The target is the Restriction endonuclease type IV Mrr domain-containing protein.

Target sequence: MTRSRASAKAAGASFERLVADYLAATLDDRIERRRLGGSKDRGDIGGVRDRDGNRVVLECKDYGGRLQPPQWIREAHTERDNDGAAVGVVVAKRRGTTAPGAQYVLMTVDDLVTLLGGTTPKETS

Starting binder sequence: NPSDDDDDEDDDRPVILVLVDRRKNSPAEIERLARLFLAYLRRYGIRATASIAYNPRDPNFALIVIRIQ

This is the structural model for those sequences.
């Protein structure tokens, strides 16, 4: 299924709402889409914090299941730095499901370790 | 909401995508990272599989795809 530019922009806004609504229902009802500043900034969704109160930046991407991981991680990490957040990750549309909890989360190894509380597994020889 | 796409999906199981810089990690190191995460999950009773995805448009990067079983 091919999307036009206008359809991709509209799909992105709808996906942000889907993710924000899910997080508001499951994590903290003060979570909402970030509209401040209008165009760029500190991530697509505001109010997300881990259990220790550290800020988490979420960048939402809906390109119909296509992934651009290096570009999107760079954007999320720039927004993390702008916000002073602990991590910046991407929530990416997964083809074949609209369930918000089944969508991809794209991150680096360091992001994952930080979210897991800093535990690093060891390999046995 | 797109209807019907998430009903009875065989593949609603969690997937974590981990971006790895190939300039900093050899193919062997990337495979080792994948195995370390699987071993970590297995110690907590969580079975998962991992695969490595490459995109020629992003030759400096690889993606570890972790699928929780």
């Amino acid at each position: 299924m091919t999307r036009s530019r206008a359809s991709a922009k509209a799909a992105g806004a709808s996906f942000e709402r889907l993710v924000a609504d899910y997080l508001a229902a499951t994590l903290d009802d003060r979570i909402e889409r970030r509209r401040l500043g209008g165009s760029k900034d500190r991530g697509d969704i505001g109010g997300v914090r881990d259990r220790d109160g550290n800020r988490v930046v979420l960048e939402c991407k809906d390109y119909g299941g296509r992934l651009q991981p290096p570009q999107w991680i760079r954007e999320a990490h720039t927004e993390r730095d702008n916000d002073g957040a602990a991590v910046g990750v991407v929530v990416a549309k997964r083809r074949g499901t609209t369930a918000p909890g089944a969508q991809y989360v794209l991150m680096t190894v360091d992001d994952l370790v930080t979210l897991l509380g800093g535990t690093t597994p060891k390999e046995t020889s | 909401n797109p209807s019907d796409d998430d009903d009875d999906e065989d593949d609603d199981r969690p997937v974590i995508l981990v971006l790895v810089d190939r300039r900093k990690n050899s193919p062997a190191e990337i495979e080792r990272l994948a195995r370390l995460f699987l071993a970590y999950l297995r110690r907590y009773g969580i079975r998962a599989t991992a695969s490595i995805a490459y995109n020629p448009r992003d030759p400096n990067f690889a993606l570890i795809v972790i699928r929780i079983q």

Every structure described here, like every gain, loss or tie, is a computational estimate rather than a measurement.

In round 1, what do the binder edits L36M and D58K do to predicted affinity for the target?

Prediction: They lower it, so the start remains the best design so far. The binder's helical Leu36 has no lasting target contact, while its loop residue Asp58 rests against target Pro70. The variant cannot be placed reliably on the target, leaving the cause open.

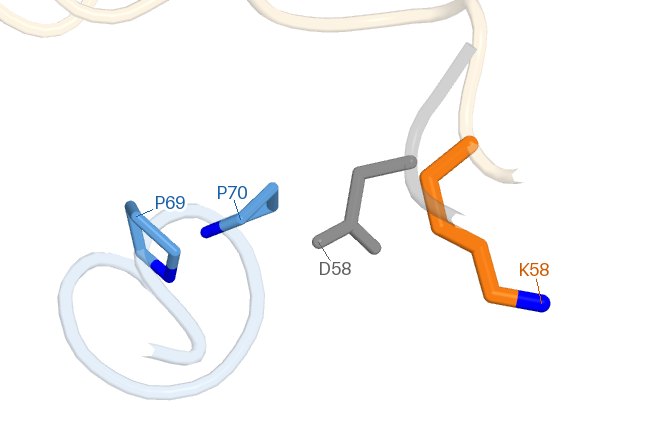
D58K overlaid on the earlier pose, with the old side chain gray, the new one orange, and target Pro69 and Pro70 blue. Throughout, dashed lines are the polar contacts of just the one model drawn; the text counts only contacts that most of the models share.

Round 2 statement: L19I with L63I would impair recognition of the target. True?

Prediction: True, recognition would suffer. Both binder leucines sit on strands and touch target Pro69, and Leu19 also meets target Ile73. No dependable binding arrangement emerges for the variant. Isoleucine branches closer to the backbone and may fit this patch less well.

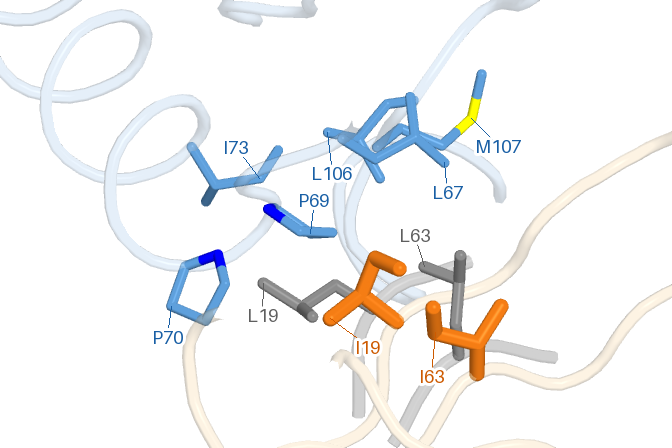
L19I and L63I overlaid on the earlier pose, near target Pro69, Ile73 and Met107.

In round 3, will V15L and I16K let the binder engage the target more strongly in the model?

Prediction: No, less strongly. On the binder's first strand, Val15 lies against target Tyr104 and Ile16 against target Met107. The new contacts are uncertain, but putting charged lysine at a hydrophobic contact is a plausible cost.

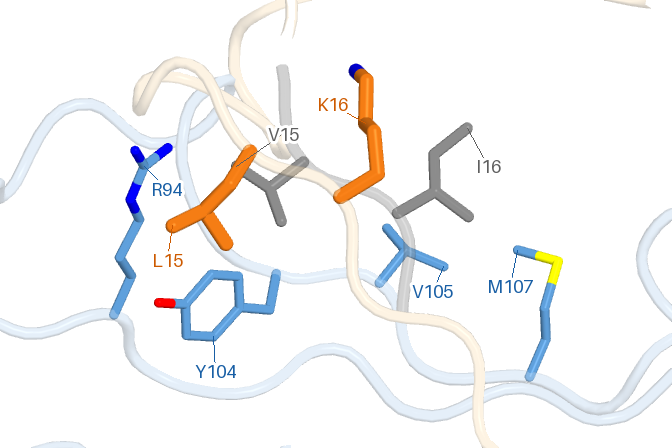
V15L and I16K overlaid on the earlier pose, near target Tyr104 and Met107.

For round 4, evaluate D6N with V15M: better binder, worse binder, or equivalent?

Prediction: Worse binder. The binder's loop residue Asp6 has no consistent partner at this stage, so suspicion falls on replacing compact Val15 beside target Tyr104. However, the variant's placement is unresolved, and neither edit is tested alone.

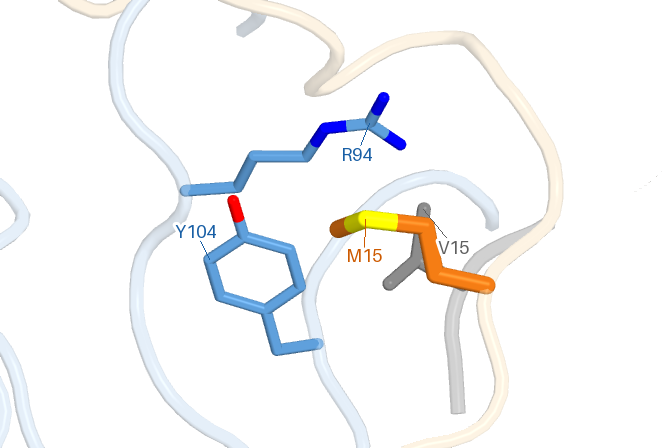
V15M overlaid on the earlier pose, near target Arg94 and Tyr104.

In round 5, how does the variant with D6N and L19I fare against the best design so far?

Prediction: It fares worse. Binder Leu19 contacts target Pro69 and Ile73 and pairs its backbone with target Met107, whereas the variant finds no clear seat. This second loss involving L19I suggests leucine's shape matters, though D6N also appears in an earlier loss.

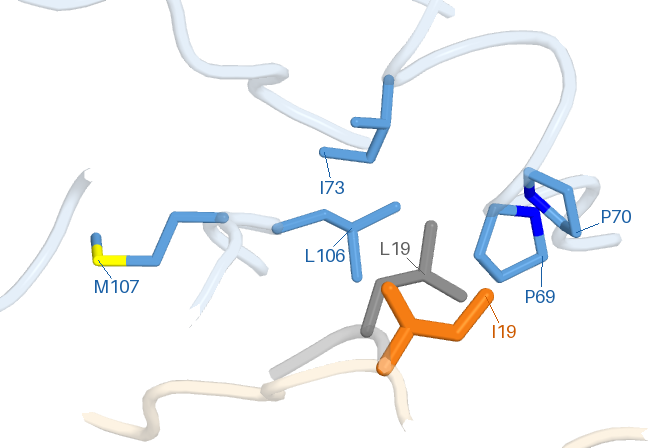
L19I beside target Pro69, Ile73 and Met107.

In round 6, what do R13W and L17V do to predicted affinity?

Prediction: They lower it. Binder Arg13 hydrogen-bonds through its backbone to target Arg94, and binder Leu17 nestles against target Tyr104 and Leu106. The variant's contacts cannot be trusted, but shorter valine may underfill that site, or tryptophan may disturb the loop.

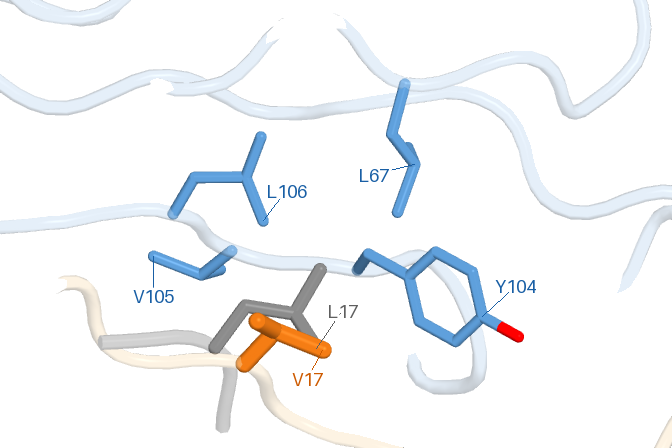
L17V beside target Leu67, Tyr104 and Leu106.

Round 7 statement: F37Y with R43A would impair recognition. True?

Prediction: True, and the start is still the best design so far. On the binder's helix, Phe37 meets target Val109 and Leu112, while Arg43 has no regular partner. The variant docks ambiguously; tyrosine's hydroxyl may be unwelcome against those nonpolar side chains.

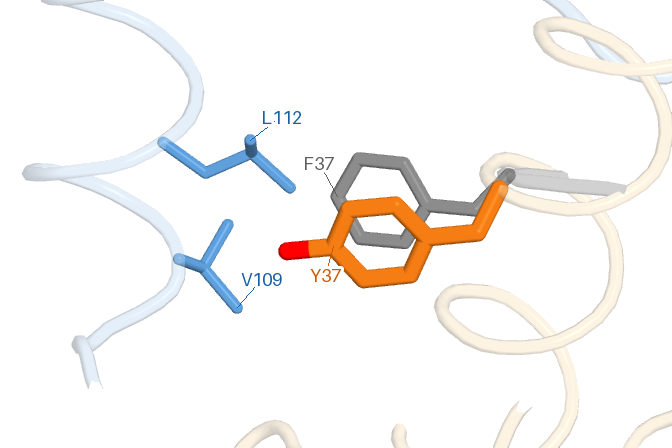
F37Y overlaid on the earlier pose, near target Val109 and Leu112.

In round 8, will D5M and D7I let the binder engage the target more strongly in the model?

Prediction: Yes, far more strongly, and both edits carry forward. Neither aspartate in the binder's loop holds a target contact. Ile7 now lies against target Tyr104, while Met5 has no settled partner and binder Asp58 leaves target Pro70. Covering the aromatic ring probably helps, as may thinning the loop's crowded negative charge, but the credit cannot be divided.

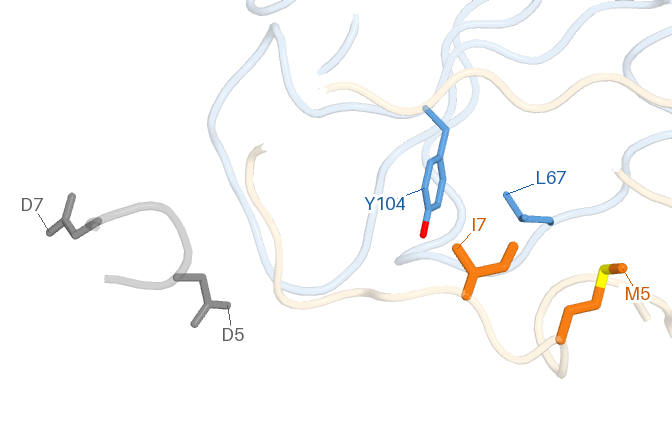
D7I and D5M near target Leu67 and Tyr104, with the old binder overlaid on the new pose.

For round 9, evaluate F37I: better binder, worse binder, or equivalent?

Prediction: Better binder, and the edit is kept. Binder Phe37 touches target Val109, Leu112 and Val113, whereas Ile37 touches only Leu112. Elsewhere, binder Asp4, Ile7 and Phe61 gain contacts with target Arg66, Leu67 and Pro69, respectively. A smaller hydrophobic residue on the helix may let the whole binder settle more comfortably.

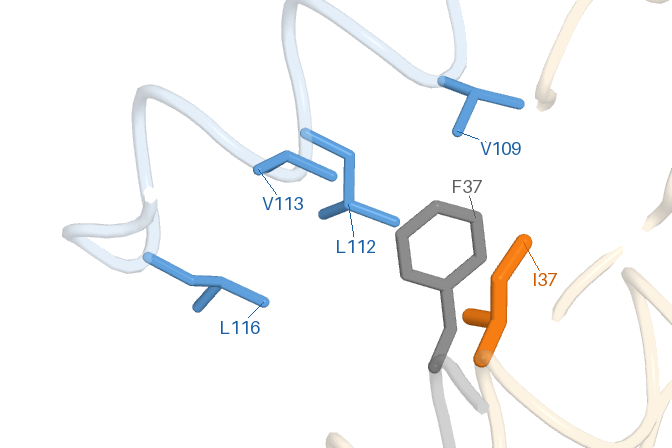
F37I beside target Val109, Leu112 and Val113.

In round 10, how does the variant with L17W and Y44I fare against the best design so far?

Prediction: It fares far worse. Binder Leu17 sits against target Tyr104 and Leu106, and the binder's helical Tyr44 hydrogen-bonds to the backbone of target Leu116. No convincing complex results. Tryptophan may crowd the paired strands, and isoleucine lacks tyrosine's hydrogen-bonding hydroxyl.

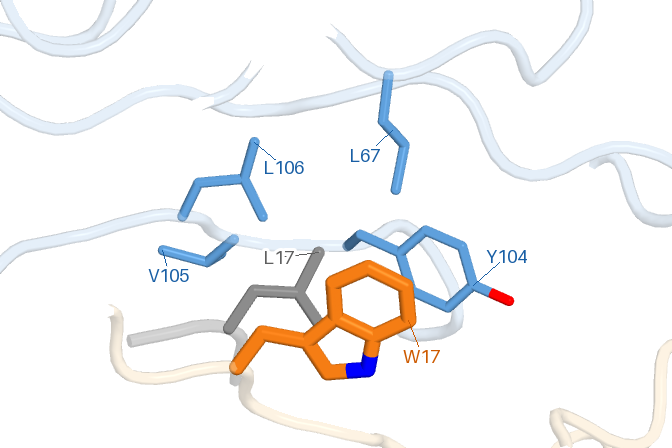
L17W beside target Tyr104, Val105 and Leu106.

In round 11, what do I16F and L63F do to predicted affinity?

Prediction: They lower it sharply. Binder Ile16 and Leu63 cover target Met107 and Pro69, respectively, while the variant's position is uncertain. Both edits preserve hydrophobic character, so the bulk or rigidity of a ring is the likelier problem.

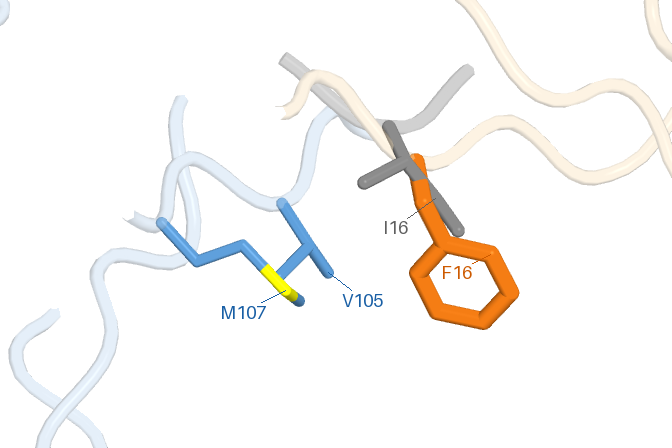
I16F beside target Val105 and Met107.

Round 12 statement: D6Q with L17V would impair recognition. True?

Prediction: True, and severely. Binder Asp6 by now forms a salt bridge with target Arg95, whereas neutral Gln6 only grazes target Gly65, Arg66 and Arg95. Binder Asp4 also stops resting on target Arg66. Val17 retains leucine's partners and its backbone bonds to target Val105 and Met107. The lost charge pair is the visible suspect, though valine may also fit less snugly.

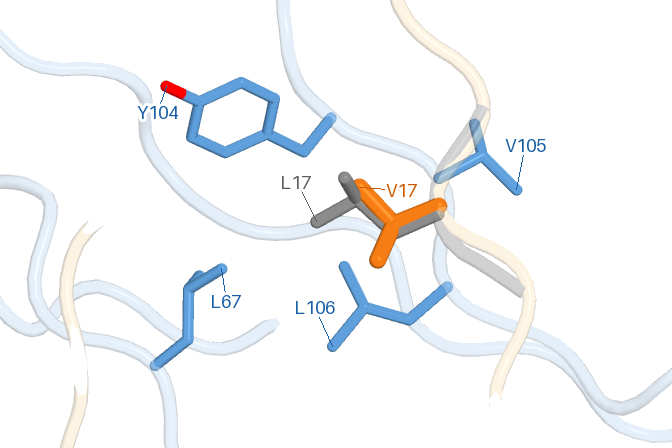
L17V with target Tyr104, Val105 and Leu106.

In round 13, will D11G let the binder engage the target more strongly in the model?

Prediction: No, about as strongly, so the edit is not kept. This binder loop position hydrogen-bonds to target Arg94 through its backbone, which glycine also does, probably explaining the tolerance. Binder Asp4 loses its packing against target Arg66 without evident cost.

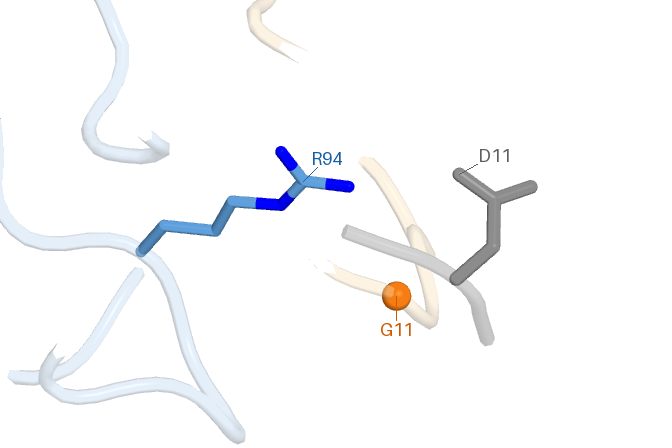
D11G beside target Arg94.

For round 14, evaluate D10P with Y40M: better binder, worse binder, or equivalent?

Prediction: Better binder, and both edits carry forward. On the binder's helix, Tyr40 touches target Leu116, while flexible Met40 also reaches target Val113. Binder Phe61 loses contact with target Pro69. Neither Asp10 nor Pro10 in the binder holds on to the target. Better hydrophobic coverage, a stiffer loop, or both could explain the gain.

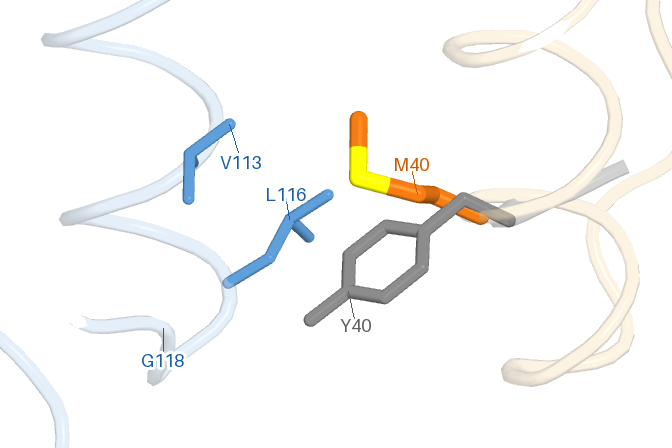
Y40M beside target Val113 and Leu116.

In round 15, how does the variant with R13P and V15W fare against the best design so far?

Prediction: It fares far worse. The backbone of binder Arg13 bonds to target Arg94, and binder Val15 meets target Tyr104; the variant has no well-defined placement. Proline could distort the approach to the first strand, and tryptophan may be too large.

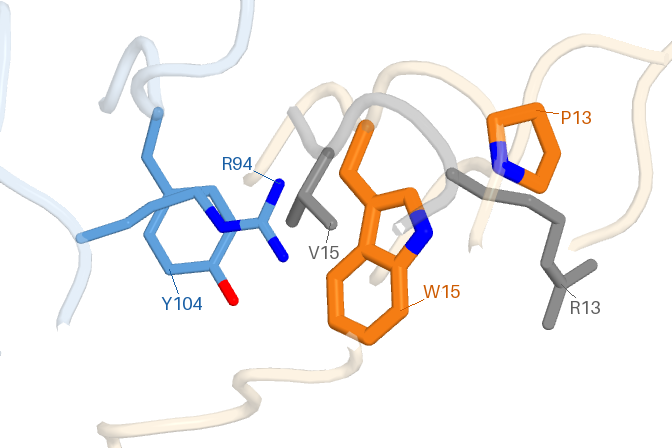
V15W and R13P beside target Arg94 and Tyr104.

In round 16, what do I7V and V15Y do to predicted affinity?

Prediction: They lower it. Both binder positions still touch target Tyr104, and Tyr15 adds contact with target Arg94 and a backbone bond to target Val105. Binder Asp8 takes over the Arg94 salt bridge from binder Glu9, and binder Asp4 loses its hydrogen bond to target Gln68. These mixed changes do not clearly explain the decline.

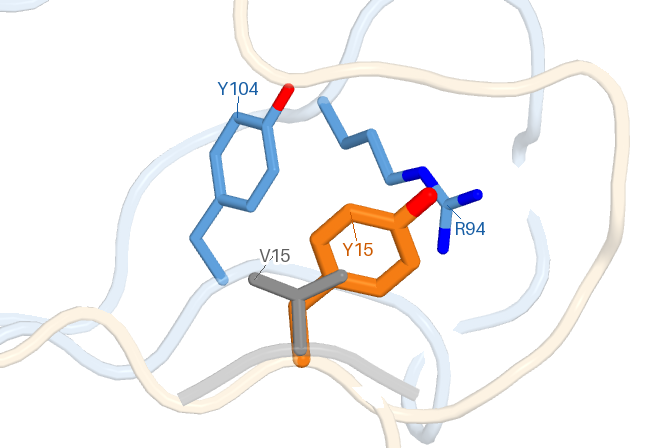
V15Y beside target Arg94 and Tyr104.

Round 17 statement: M5D with L63K would impair recognition. True?

Prediction: True, recognition would be greatly impaired. In the best design so far, binder Met5 pairs its backbone with target Leu67 and joins binder Leu63 against target Pro69. The variant cannot be positioned with confidence. Charged residues are probably poor replacements around that nonpolar ring.

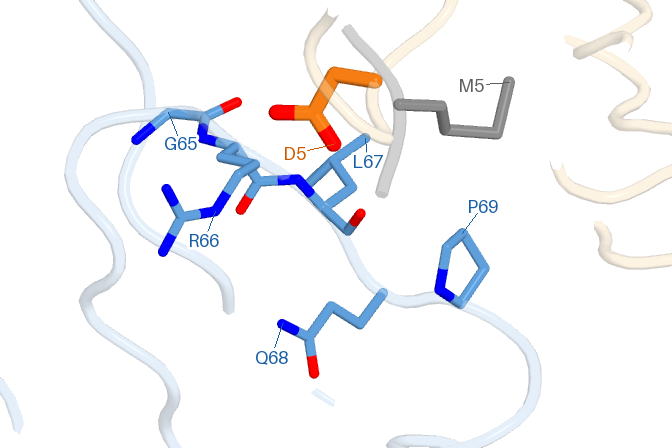
M5D overlaid on the earlier pose, near target Arg66, Leu67 and Pro69.

In round 18, will N1H and S3H let the binder engage the target more strongly in the model?

Prediction: No, about as strongly, and neither edit is kept. Binder Asn1 and Ser3 only brush the region around target Gln68, as do the histidines. This tip of the chain seems to contribute little.

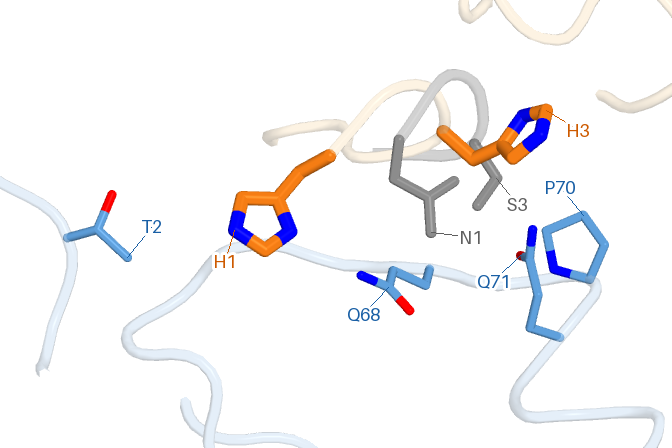
S3H and N1H near target Gln68, Pro70 and Gln71.

The best design overall carries D5M, D7I, D10P, F37I and Y40M. It is predicted to bind far better than the start, with a confidently modelled interface.

Final binder sequence: NPSDMDIDEPDDRPVILVLVDRRKNSPAEIERLARLILAMLRRYGIRATASIAYNPRDPNFALIVIRIQ

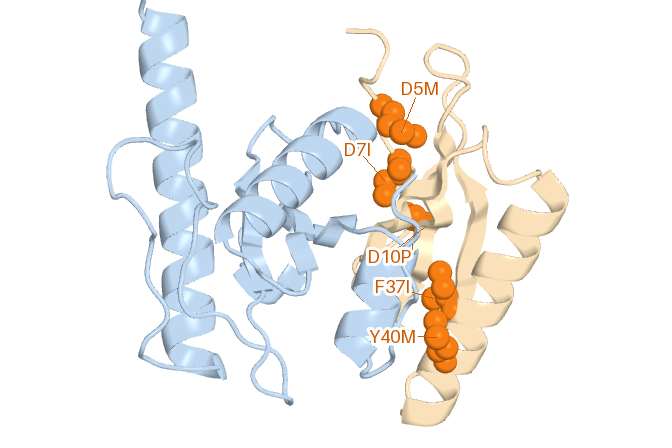
The whole final complex, with the target pale blue, the binder pale orange, and side chains that differ from the start as orange spheres.

What does this target want from a binder?

The predictions favor a binder strand that pairs with the backbone of target Val105 and Met107 and presents moderately sized hydrophobic side chains: Val15, Ile16, Leu17, Val18 and Leu19. On the binder's helix, they favor aliphatic Ile37 against target Leu112, flexible Met40 against target Val113 and Leu116, and Tyr44 bonding to the Leu116 backbone.

In the binder's leading loop, the favored pattern mixes nonpolar and acidic residues. Met5 joins the binder's strand residue Leu63 on target Pro69, and Ile7 covers target Tyr104, while Asp4, Asp6 and Glu9 pair with target Arg66, Arg95 and Arg94, respectively.

The predictions argue against aromatic bulk at binder positions 15, 16, 17 and 63, branching near the backbone at 17 and 19, charges at hydrophobic contacts, and neutralizing Asp6. These cautions all come from paired edits, so each is an inference about the individual position.